# Reshaping an antibody against methionine–tRNA ligase

An arginine of methionine–tRNA ligase, the target, reaches into a cluster of antibody glutamates in the starting model. Every structure and binding outcome here comes from computation, and none from measurement.

Target sequence: MNNLQKNLTVSDFFKANINCGTIKKIEDFPEARNPSYKIWVDFGKELGIKQTAAQLTRVYSKNDLLGKQILAVTNFSSKRIAGFKSEFLTLGLDSDEGVVILQPERKVENGTRVY

Starting antibody Fv: VH: EVKLHQSGAELVNPGASVKISCKAPGYTFDSIEIEWVKQRPGHGLEWIGEIMLNSGSTNYNEKFKDKATFTADTSSNTAYMQLSSLTSDDSAVYYCAKSPYRYWGQGTTVTVSS VL: DIELTQSPSSMYASLGERVTITCKASQDISNNLNWFQQKPGKSPKTLIYHATKLADGVPSRFSGSGSGQDYSLIISSLEFEDMGIYYCLQDEGDLLTFGGGTKLELK

Heavy-chain residues carry the prefix H:, light-chain residues L:, and target residues none. Numbering runs sequentially along each chain rather than following an antibody scheme.

That arginine, R80, forms salt bridges with H:E33, H:E35 and H:E50. Nearby K85 pairs with H:E50 and L:D94, while CDR-H1 lies against W40 and I49. Each step is compared with the parent, the best design so far.

## 1. H:N54→G

Predicted affinity rises sharply. The CDR-H2 asparagine only grazed I49, whereas glycine and its neighbour H:S55 both form backbone-to-backbone hydrogen bonds with it. H:S55 also bonds to E87, and H:M52 meets K85. Glycine's flexibility probably lets the loop settle against the target, outweighing losses that include the H:D30 salt bridge to K25. This variant becomes the parent.

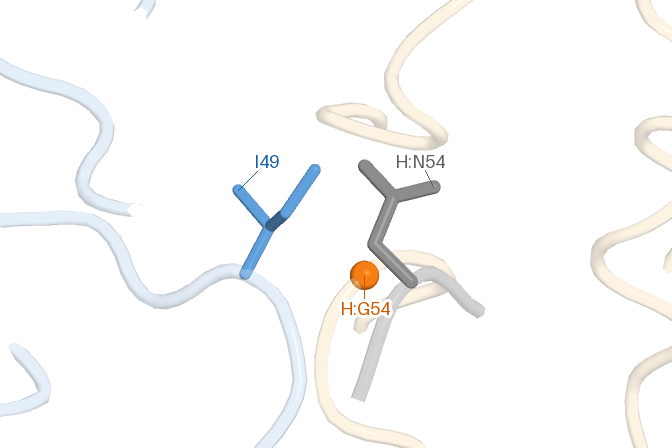
H:N54→G beside I49, with the old side chain in gray, the new in orange and target residues in blue. Only one of the repeated predictions is pictured each time, with dashes for its possible hydrogen bonds; the description keeps to bonds found in a majority of the models.

## 2. H:N59→W

The modelled interface deteriorates. Tryptophan rests against K85, which this CDR-H2 asparagine had only brushed, and the H:D30 bridge to K25 returns, but H:S31 loses its packing against W40. The bulky ring may shift the fit elsewhere. The parent stays.

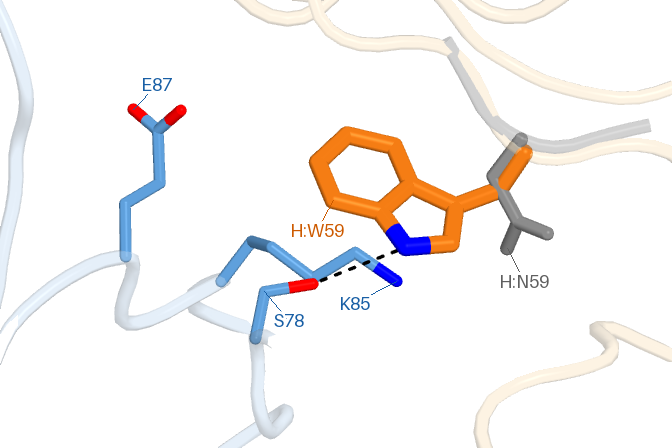
H:N59→W with S78, K85 and E87.

## 3. H:F29→L + L:D94→F

Predicted affinity falls, and the pair is dropped. Neither residue at H:29 holds a steady contact in this pose. In CDR-L3, L:D94 had hydrogen bonds with R80 and a salt bridge to K85; phenylalanine merely skims R80. Losing the carboxylate is a plausible cause, though the two substitutions are not separated.

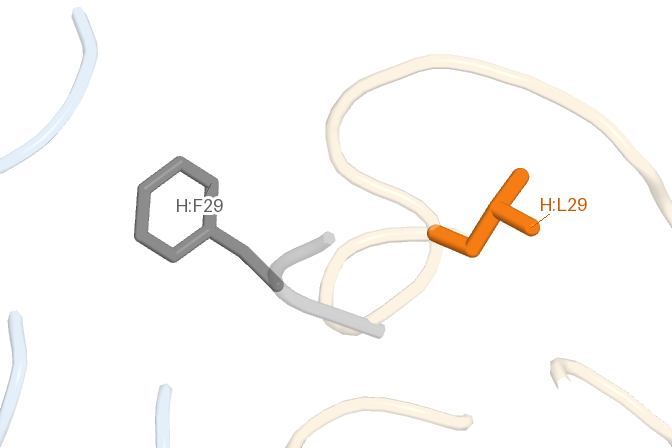
H:F29→L, with the old binder laid onto the new pose and no target residue close enough to draw.

## 4. L:Y49→N + L:L96→R

The parent is kept, as the modelled interface deteriorates. Framework residue L:49 gives up a faint contact with E31. In CDR-L3, the new arginine puts a positive charge close to R80, and across the interface H:S55 loses its backbone bond to I49. Charge repulsion may contribute, but either substitution could be responsible.

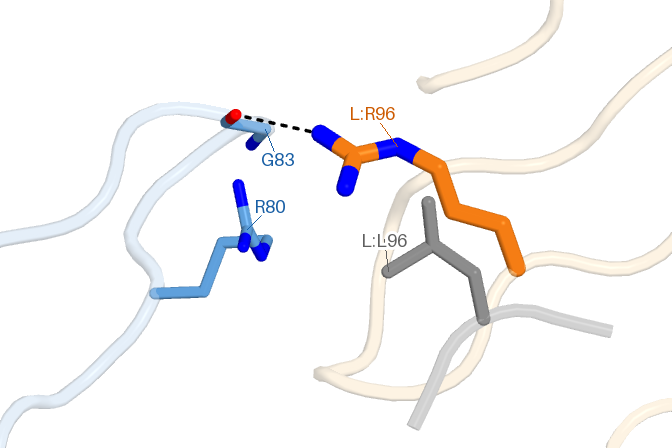
L:L96→R with R80 and G83.

## 5. H:E50→Y + L:G93→E

This pair lowers predicted affinity and is discarded. Tyrosine in CDR-H2 hydrogen-bonds to K85 but cannot replace the glutamate's salt bridges to R80 and K85. In CDR-L3, the backbone bond from L:G93 to R80 disappears, and the new glutamate hardly reaches the arginine. Adding an acid nearby does not seem to compensate for removing a well-placed one.

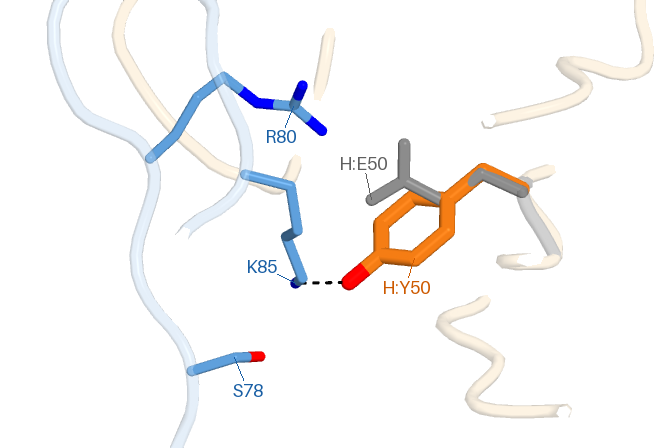
H:E50→Y with S78, R80 and K85.

## 6. L:H50→K

Predicted affinity falls. Lysine might seem a natural partner for E31, yet it only lies against that residue, as the CDR-L2 histidine did, without forming a salt bridge. The contacts do not explain the decline. Histidine stays.

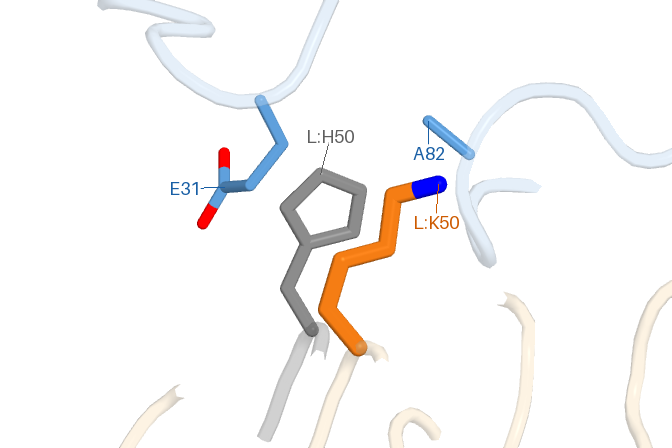
L:H50→K with E31 and A82.

## 7. L:H50→N

With asparagine, the modelled interface also deteriorates. Contact moves from E31 to A82. CDR-L3 gains contacts with R80 and S78, but H:S31 loses its packing against W40 and H:E33 its hydrogen bond to Q51. Since both replacements fare worse, the histidine ring may fit this spot particularly well, and it is retained.

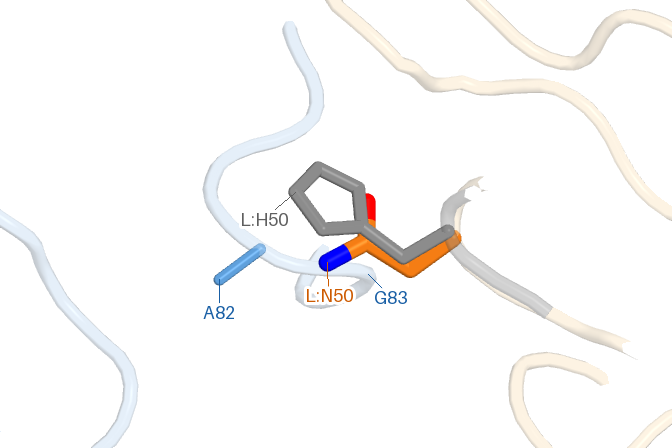
L:H50→N with A82 and G83, the old binder laid onto the new pose.

## 8. H:S55→Q

Predicted affinity falls steeply. The CDR-H2 serine bonded to the I49 backbone and to E87; with glutamine, the complex cannot be modelled reliably, so new contacts are unknown. A longer side chain may not fit where the loop runs so close to the target. The parent is unchanged.

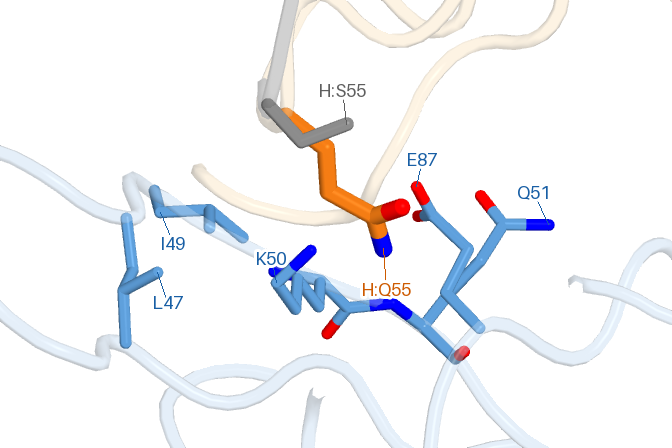
H:S55→Q laid onto the earlier design's pose, with L47, I49, K50, Q51 and E87.

## 9. H:S31→F + L:K53→R

The modelled interface improves. The CDR-H1 serine contacted only W40. Phenylalanine keeps the backbone hydrogen bond there and spreads across K24, K25, W40 and I49, where aromatic and aliphatic carbons, including the lysine stems, suit a nonpolar ring. In CDR-L2, arginine settles against P30, which lysine had scarcely reached. Both may help, and both enter the new parent.

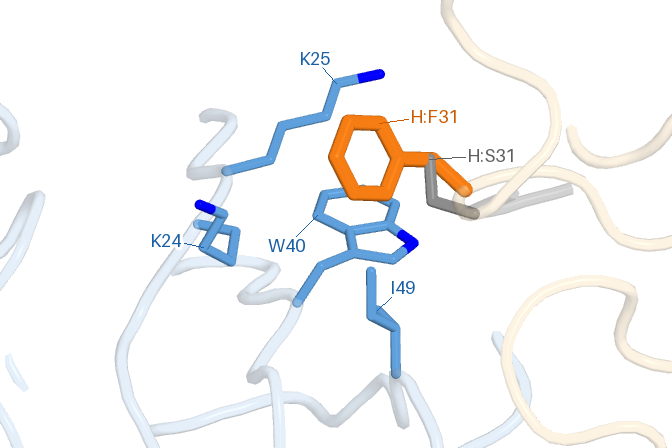
H:S31→F with K24, K25, W40 and I49.

## 10. H:P100→E + L:L96→I

Predicted affinity falls, so neither is kept. The CDR-H3 proline had no steady contact, while glutamate bridges to K38 and touches G83. Isoleucine contacts R80 as leucine did. Further polar bonds appear elsewhere, although H:M52 loses Q51. The contacts leave the result largely unexplained; losing proline's rigidity or leucine's shape could matter.

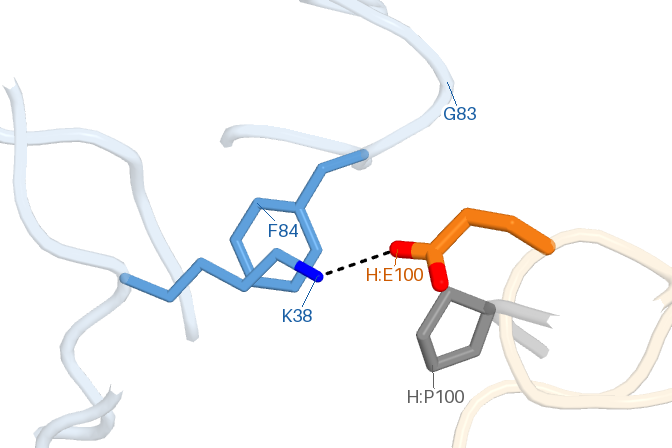
H:P100→E with K38, G83 and F84.

## 11. L:L96→Y

The modelled interface deteriorates. Tyrosine lies against R80 just as leucine did, so the contacts offer no clear reason. Leucine remains, and its particular shape may matter, since every variant replacing it so far has fared worse.

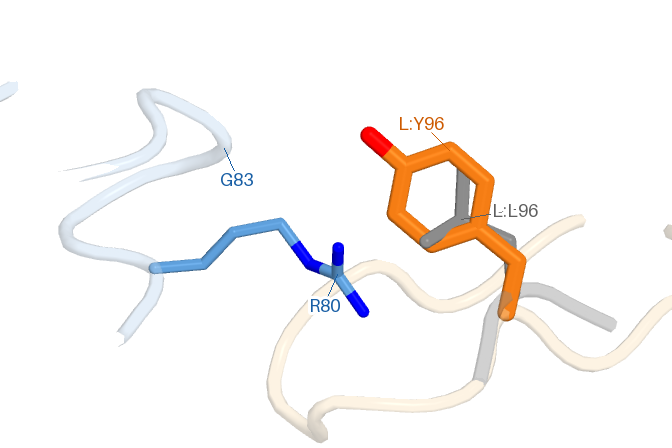
L:L96→Y with R80 and G83.

## 12. H:D30→T + H:M52→L + L:D91→N

Predicted affinity rises, and all three pass into the parent. Threonine in CDR-H1 touches I49 more lightly than aspartate did. Leucine in CDR-H2 keeps methionine's contacts with Q51, K85 and E87, and asparagine in CDR-L3 still meets G83. H:E33 gains packing against K85. Removing two acids that lacked salt bridges may lower the cost of shedding water, but no single substitution can be credited.

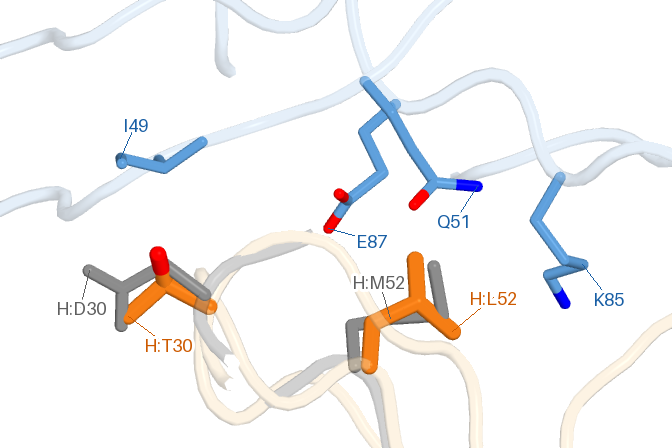
H:M52→L and H:D30→T with I49, Q51, K85 and E87.

## 13. H:E33→D + H:S55→I + L:L96→Q

Predicted affinity drops sharply, and no trustworthy pose emerges. In the parent, which is retained, H:E33 bonds to Q51 and the K85 backbone, H:S55 to I49 and E87, and L:L96 rests against R80. Aspartate shortens the reach, isoleucine adds bulk without a hydroxyl, and glutamine makes a nonpolar position polar. The result echoes step 8, though blame cannot be apportioned.

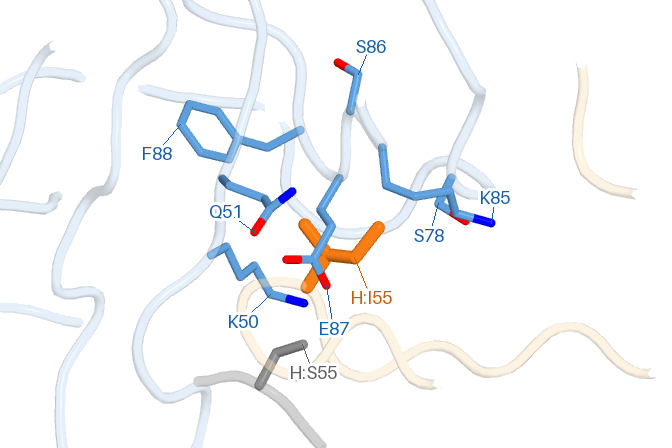
H:S55→I laid onto the earlier design's pose, with target residues including K50, Q51, K85 and E87.

## 14. H:T30→S

Predicted affinity is essentially unchanged. Serine sits more closely against I49, while H:E33 loses its bond to the K85 backbone. This CDR-H1 position seems to tolerate either small hydroxyl side chain. Threonine stays.

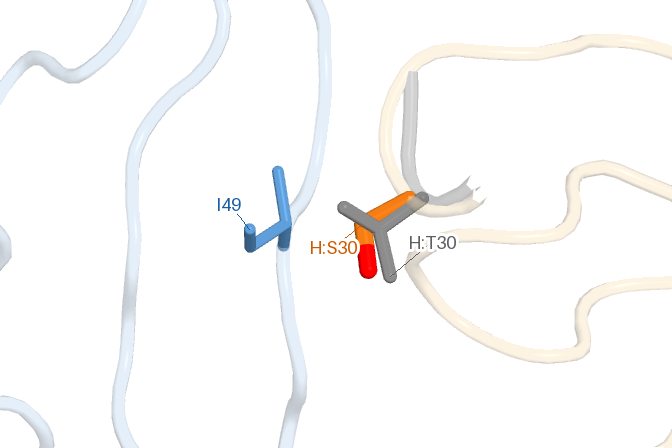
H:T30→S beside I49.

## 15. L:L96→Y

On the current parent, the modelled interface deteriorates markedly. Tyrosine now adds a hydrogen bond to its contact with R80, but L:D94 loses its backbone bond to that arginine, and H:E33 and H:E50 lose packing against K85. As in step 11, the larger ring may suit the space less well than leucine. It is rejected.

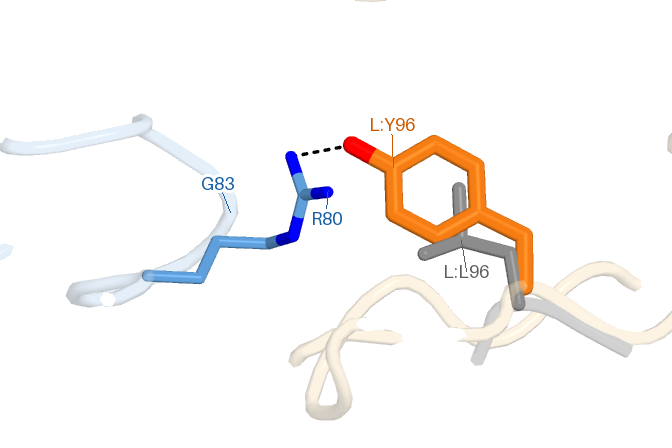
L:L96→Y on the current parent, with R80 and G83.

## The resulting antibody

The best design comes from step 12 and has far higher predicted affinity than the start, with a confidently modelled interface. It carries H:D30→T + H:S31→F + H:M52→L + H:N54→G + L:K53→R + L:D91→N.

Final sequence: VH: EVKLHQSGAELVNPGASVKISCKAPGYTFTFIEIEWVKQRPGHGLEWIGEILLGSGSTNYNEKFKDKATFTADTSSNTAYMQLSSLTSDDSAVYYCAKSPYRYWGQGTTVTVSS VL: DIELTQSPSSMYASLGERVTITCKASQDISNNLNWFQQKPGKSPKTLIYHATRLADGVPSRFSGSGSGQDYSLIISSLEFEDMGIYYCLQNEGDLLTFGGGTKLELK

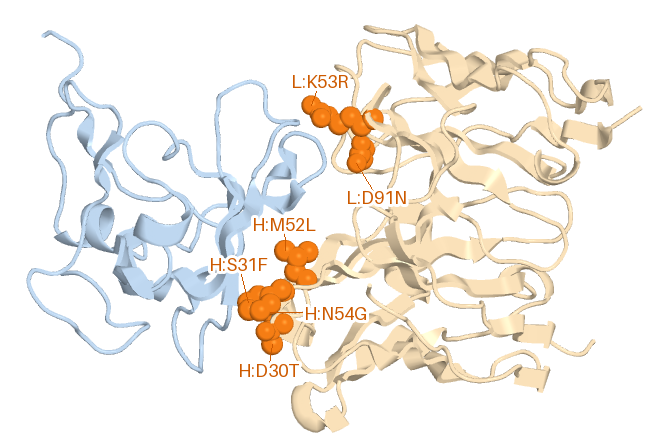
The final complex, with the target in pale blue, the binder in pale orange and side chains that differ from the start as orange spheres.

## What this target wants

The predictions favor a compact CDR-H2, with glycine at H:54 and serine at H:55 bonding to the I49 backbone and the serine also reaching E87. Around R80 and K85, they favor keeping the acids H:E50 and L:D94, glycine at L:93 and leucine at L:96. H:E33 supplies a long polar side chain for Q51 and K85, and histidine is preferred at L:50, beside E31.

An aromatic ring at H:31 appears to suit the patch around W40 and I49. Like H:L52, L:R53, L:N91 and the small hydroxyl residue at H:30, it is supported only in combination.

The models argue against bulk at H:55, tryptophan at H:59, tyrosine or a positive charge at L:96, and trading established salt bridges for aromatic contacts. An added bond is no guarantee of higher predicted affinity, so check what the rest of the interface gives up.